User: How can a nanobody grip a surface that mixes strand backbone, hydrophobic side chains and charges of both signs? The target is a HicB family antitoxin from a type II toxin-antitoxin system of Acidobacteriota.

Target: MKSEAVSLPVIAGVPLDCSFWLEDDGWSGVCERLSVIVRGGSFEDAKKNMEAALQDHIERVLCEHLGRSSQRIA

Starting nanobody: QVQLVETGGGLVQAGGSLRLSCAASGRTFSDYDMAWFRQAPGTEREFVALISTSGRTLYADSVKGRFVISRDNDKNMAYLQMNSLKSEDTAIYYCGAVDSSRKVVTRYPSDYDYWGQGTQVTVSS

Structure prediction before any mutation:
Amino acid sequence: MKSEAVSLPVIAGVPLDCSFWLEDDGWSGVCERLSVIVRGGSFEDAKKNMEAALQDHIERVLCEHLGRSSQRIA
Amino acid sequence: QVQLVETGGGLVQAGGSLRLSCAASGRTFSDYDMAWFRQAPGTEREFVALISTSGRTLYADSVKGRFVISRDNDKNMAYLQMNSLKSEDTAIYYCGAVDSSRKVVTRYPSDYDYWGQGTQVTVSS
């Protein structure tokens, strides 16, 4: 036996600058480089929403590069 | 439910300007994040600009410094001022809307719930 197909998980880190601020209706955050706006009831909620949105964006970009449908959120 | 209608498209010489309008009808316009997208034949709908309910704006790199998005909540209108137009700006322009209760708003068309029928912009060189 000469070959074996395996699936290799790969993890990479990408630092992205985000800004967060308090508005009348709660916290808002932006990542301008990736055109993402988030909202949350607290800073921690807005930050978690931003992290999830950025992860989703990176996954969509990778799927498009690999030729797959971008249907990850559900 | 929100209904959106774009106006202001047309034929313009390169270097010229146009102002697009998006009239919204239905429930509370001030609760909606608004965006403009464009689509040229044979391409996917491309993000152009976004304005949040609080007036924060984001632009695609290709239009930054040339286009200005704005809104008038009293008139239920969003606008796209397009300056220094180039032939690559030729496309059908669509306005899109999404309720700000959505925790995340992005450059992806699938994040927008309501769309107008579009207005043609043609830039002659």

Model: With each chain numbered sequentially, binder K103 and V105 in CDR3 pair backbones with target R39 and I37, while binder Y108 reaches a helix. CDR2 lies against the target's strands, and binder D33 in CDR1 forms a salt bridge with target R39. All structures and binding effects here are computed, not measured.

User: Would the binder mutations L50K+V105I disrupt binding?

Model: Yes, predicted binding is severely disrupted. Binder L50 originally grazes target I37, the backbone partner of binder V105. The variant cannot be placed reliably, so a penalty for putting lysine near that hydrophobic residue is only an inference. The starting design remains the reference.

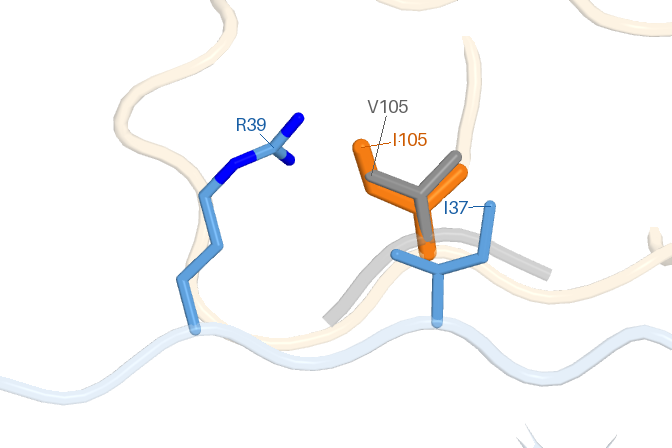
Binder V105I is shown with target I37 and R39, the old side chain gray, the new orange and target residues blue. Each close-up shows one of several predicted models, with close polar atoms joined by dashes; the text goes by what most predictions agree on, which may be fewer bonds.

User: How should R56V+K103S rank against the reference?

Model: Above it in predicted binding, so both mutations carry forward. Binder R56 touches target W21 and V30 and pairs with E32; valine gives up the salt bridge and rests on target W21 and I37, plausibly a good hydrophobic match. Binder S103 keeps its backbone bond but leaves target N49. Neither mutation is tested alone.

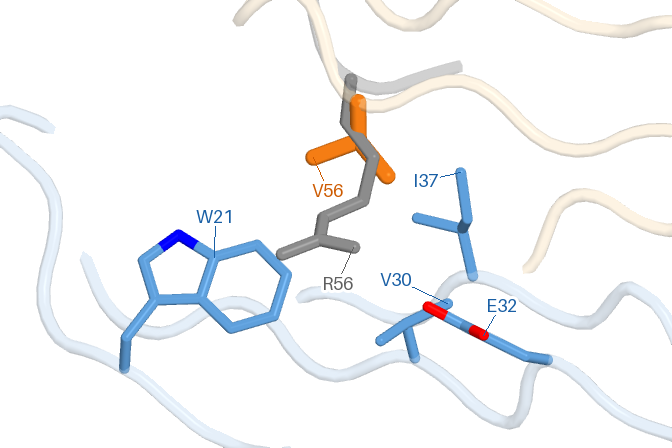
Binder R56V is shown with target W21, V30, E32 and I37.

User: Is D31T+T106S bad news for binding?

Model: No, the prediction is good news, and this becomes the reference. Binder position 31 has no lasting contact either way, and S106 touches target V36 as threonine does. Binder V105 gains packing against target I37, perhaps because the loop settles differently.

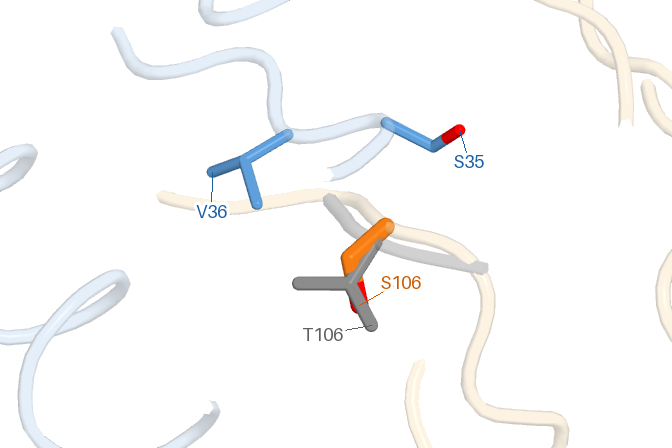
Binder T106S is shown with target S35 and V36.

User: I'm considering ordering S106W+R107Y. Does it bind better or worse?

Model: Much worse, as modelled, with no dependable pose. In the reference, binder S106 sits against target V36 and binder R107 hydrogen-bonds to target S35. Two adjacent aromatic rings may be hard to accommodate there.

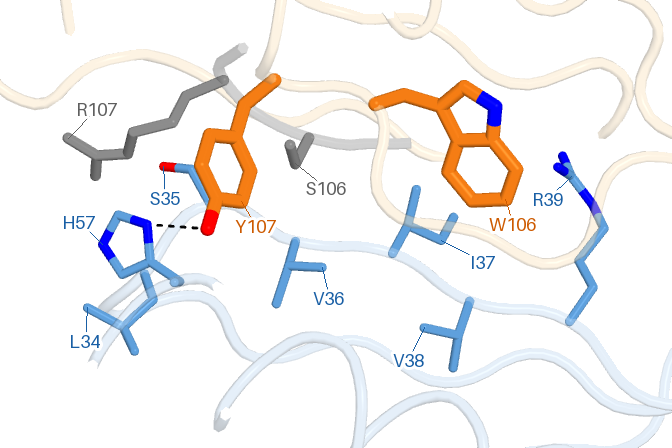
Binder S106W+R107Y is shown with target L34 through R39 and H57.

User: True or false: S54R+R107G would boost affinity.

Model: False; predicted affinity falls. Binder R54 trades serine's hydrogen bond to target E23 for packing against E23 and R39, a salt bridge to D25 and a hydrogen bond to S28. Binder G107 bonds to target S35 through backbone but loses arginine's packing, and binder T53 loses its bond to target R39. Those losses, or glycine's flexibility, may outweigh the gains.

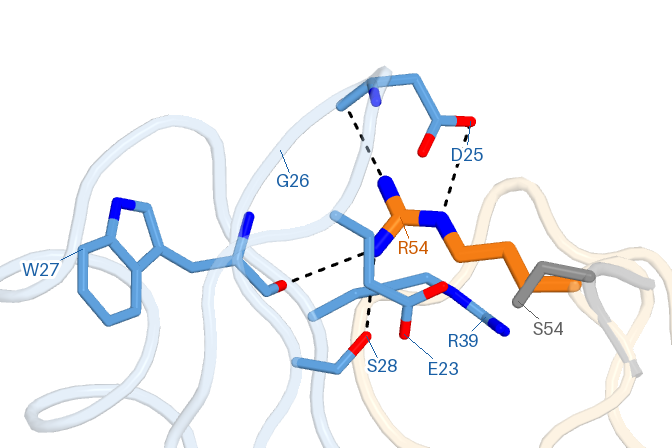
Binder S54R is shown with target E23, D25, S28 and R39, the old binder overlaid on the new pose.

User: What does R102P+R107I do to binding?

Model: It greatly weakens predicted binding. Binder R102 only brushes target R39 beforehand, while binder R107 bonds to target S35. Proline restricts the backbone and isoleucine's side chain cannot hydrogen-bond, but without a trustworthy pose the cause stays open.

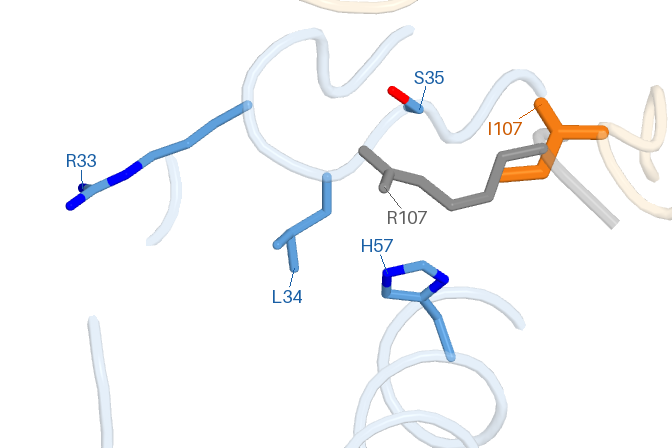
Binder R107I is shown with target R33, L34, S35 and H57.

User: Would V104S+P109S disrupt binding?

Model: Yes, computed binding drops. Binder V104 nestles against target V38 and A53, whereas serine reaches only V38. Binder position 109 has no stable contact before or after, so lost hydrophobic packing is the likelier cause, though removing proline could also loosen CDR3.

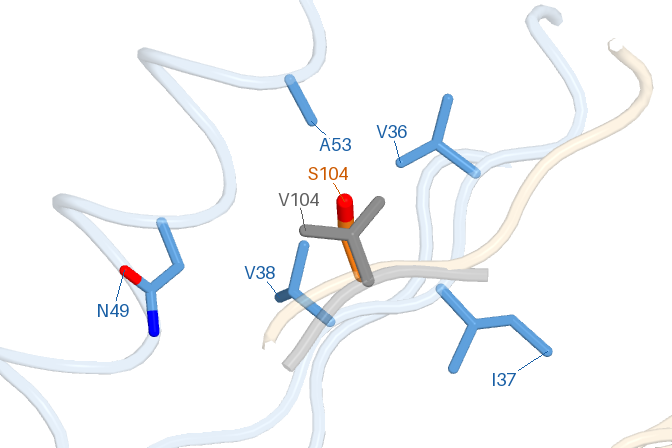
Binder V104S is shown with target V38, N49 and A53.

User: Where does R102F+V105I rank against the reference?

Model: Below it in predicted binding. Binder F102 skims target R39 just as arginine does, and binder I105 retains both the backbone bond and the packing with target I37. The contacts do not explain the decline.

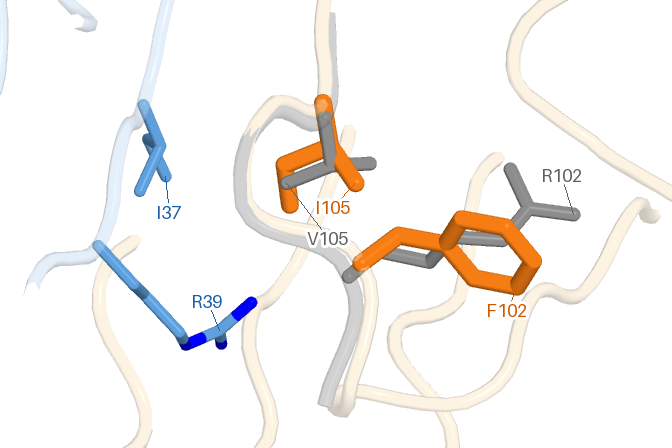
Binder R102F+V105I is shown with target I37 and R39.

User: Is S103P+R107I bad news?

Model: Yes, predicted binding is far worse than the reference's. Binder P103 preserves the backbone bond to target R39 and adds contact with N49, but binder I107 loses arginine's hold on target S35 without finding another partner. Binder L50, T53 and L58 also lose contacts, suggesting a wider shift.

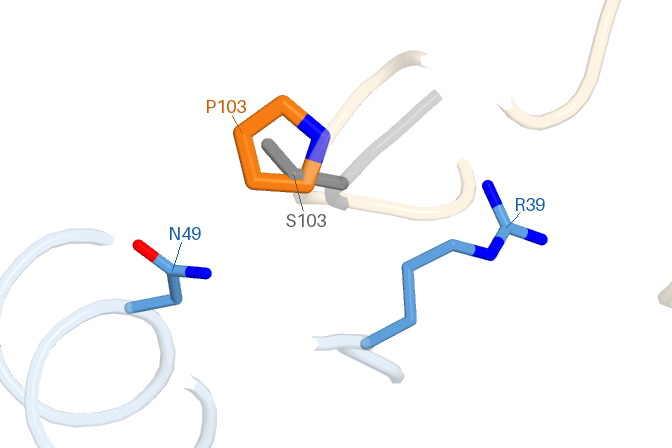
Binder S103P is shown with target R39 and N49.

User: If I order D33F+Y59F, should I expect better or worse binding?

Model: Worse, by the prediction. Binder F33 lies against target I37 and R39 but forfeits aspartate's salt bridge to R39. Binder position 59 hardly meets target S35 with either ring. Packing seems a poor substitute for the charge pair, though the mutations are not separated.

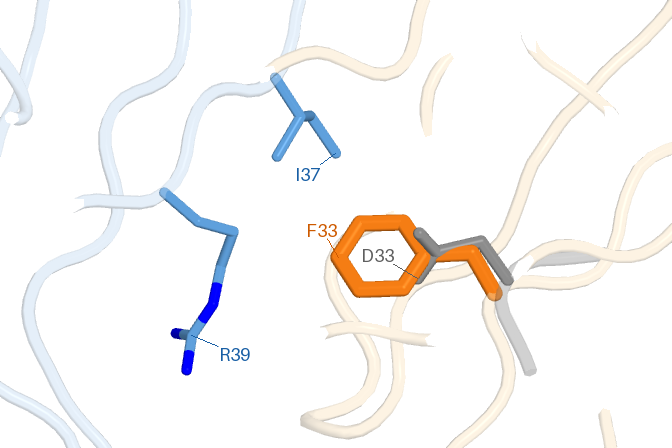
Binder D33F is shown with target I37 and R39.

User: True or false: D33E+S52Q would raise affinity.

Model: False; computed affinity falls sharply, and no reliable pose emerges. In the reference, binder D33 pairs with target R39, and binder S52 lightly touches target I37 and R39. The charge is conserved, but lengthening both side chains may crowd this spot.

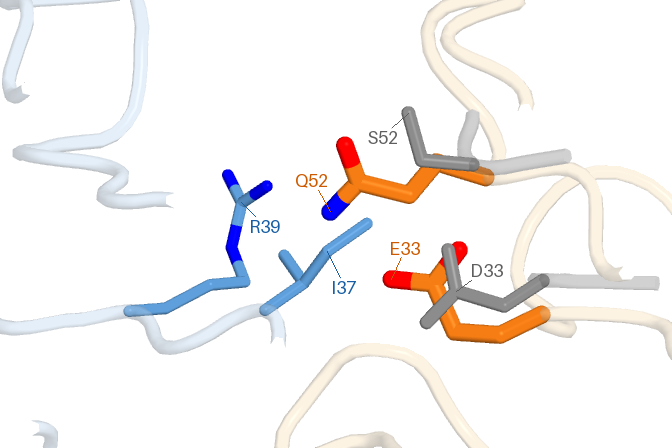
Binder D33E+S52Q is shown with target I37 and R39.

User: What does L58Y+S100E do to binding?

Model: It weakens modelled binding drastically. Binder L58 fits among target V30, E32, S35 and I37, while binder S100 just reaches target R39. Tyrosine may be too large for leucine's niche, but the variant's placement is too uncertain to tell.

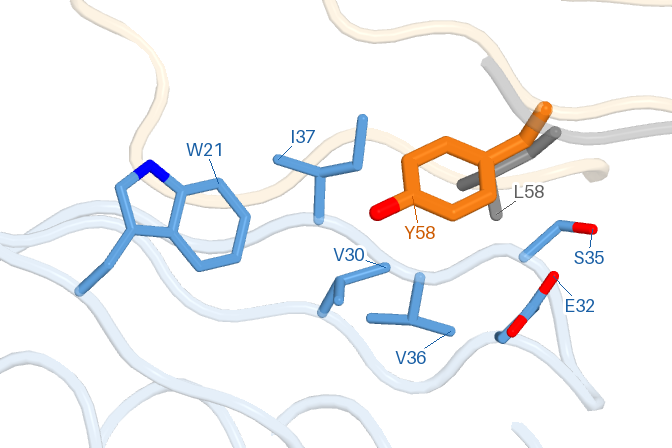
Binder L58Y is shown with target V30, E32, S35 and I37.

User: Would S103Y+R107S disrupt binding?

Model: Yes, predicted binding weakens. Binder Y103 keeps the backbone bond to target R39 and adds packing there. Binder S107 bonds to target S35 through backbone but lacks arginine's packing. That loss may matter, despite a new salt bridge from binder D111 to target R60.

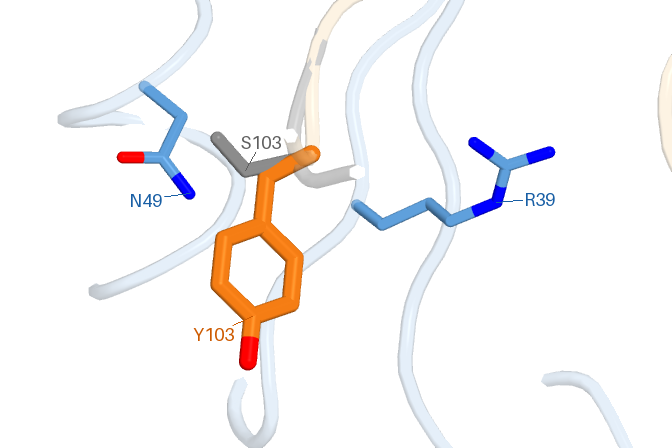
Binder S103Y is shown with target R39 and N49.

User: How should S54K+S106D+Y108W rank?

Model: Above the reference in predicted binding, and it takes that role. Binder K54 exchanges a hydrogen bond to target E23 for packing there and salt bridges to D24 and D25. Binder W108 keeps tyrosine's bond to target H57 and contact with R60, adding packing against H57 and V61. Binder D106 gives up packing with target V36 and sits near the like-charged target D56. Charge matching and a broader ring may offset that repulsion, but no mutation earns credit alone.

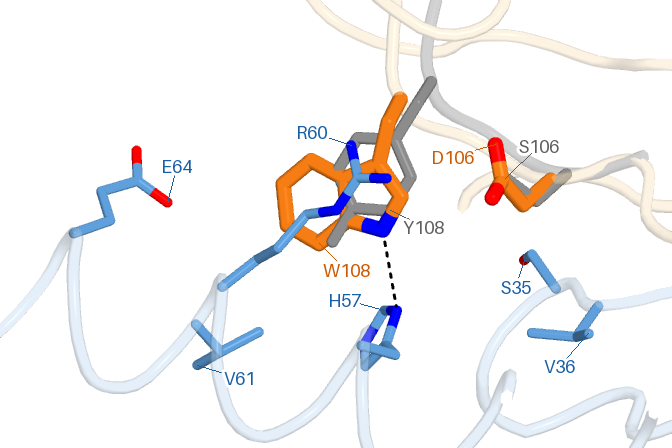
Binder S106D+Y108W is shown with target V36, H57, R60 and V61.

User: Is T53P+V104T bad news?

Model: Yes, predicted binding suffers badly. Binder T104 keeps target V38 but loses A53, as serine does, again suggesting that a hydroxyl is unwelcome. Binder position 53 still only grazes target R39, yet proline may distort CDR2: binder K54 loses target D25, and binder V56 loses target I37.

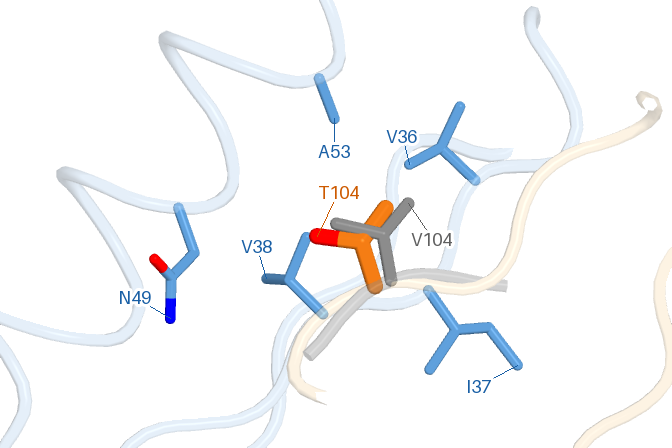
Binder V104T is shown with target V38, N49 and A53.

User: Suppose I order S103P+R107I on the current reference. Better or worse?

Model: Better; predicted binding improves, and both mutations are kept. Binder P103 retains serine's contacts with target R39 and N49. Binder I107 leaves target S35 but keeps arginine's packing against H57, a partner it lacks in the earlier background. The intervening S54K+S106D+Y108W may position the loop so that isoleucine has a surface to rest on.

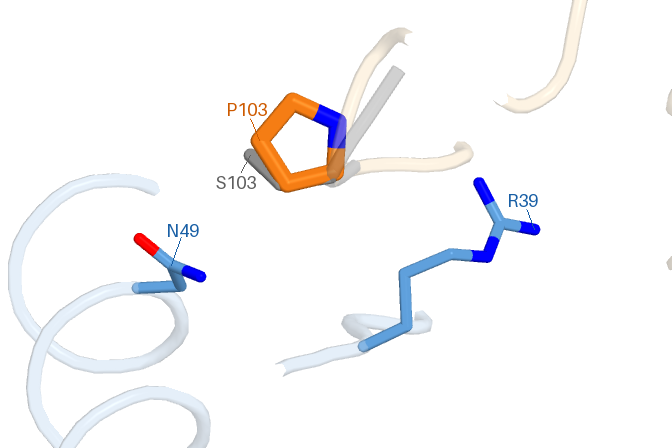
Binder S103P is shown with target R39 and N49.

User: Which design is best overall?

Model: This latest one, carrying D31T+S54K+R56V+K103P+T106D+R107I+Y108W. It is predicted to bind far better than the start, with a confidently modelled interface.

Final sequence: QVQLVETGGGLVQAGGSLRLSCAASGRTFSTYDMAWFRQAPGTEREFVALISTKGVTLYADSVKGRFVISRDNDKNMAYLQMNSLKSEDTAIYYCGAVDSSRPVVDIWPSDYDYWGQGTQVTVSS

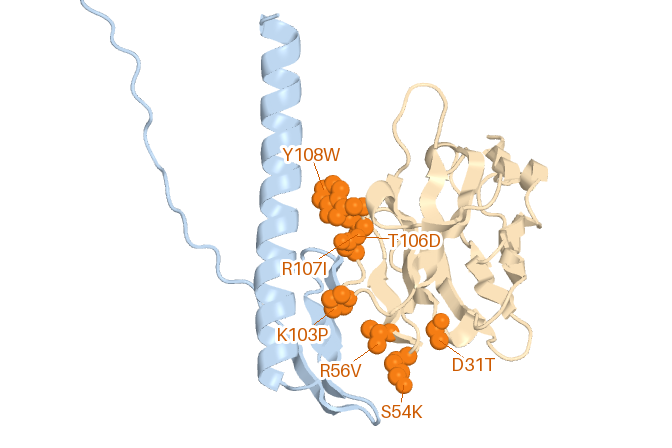
The whole final complex shows the target in pale blue, the binder in pale orange and side chains differing from the start as orange spheres.

User: What does this target want from a binder?

Model: The predictions favor backbone pairing from binder positions 103 and 105 to target R39 and I37, with a nonpolar valine at binder 104 against target V38 and A53. They favor aliphatic side chains at binder 56 and 58, aspartate at binder 33 for target R39, lysine at binder 54 for the target's acidic loop, and a broad aromatic at binder 108 for its helix.

They disfavor variants with hydroxyls at binder 104, tiny residues at 107, aromatics at both 106 and 107, or extra bulk at 33, 58 or 105. Binder P103 with I107 is favored only in the background where isoleucine reaches target H57. Each preference is inferred from combined mutations, so it may depend on its neighbors.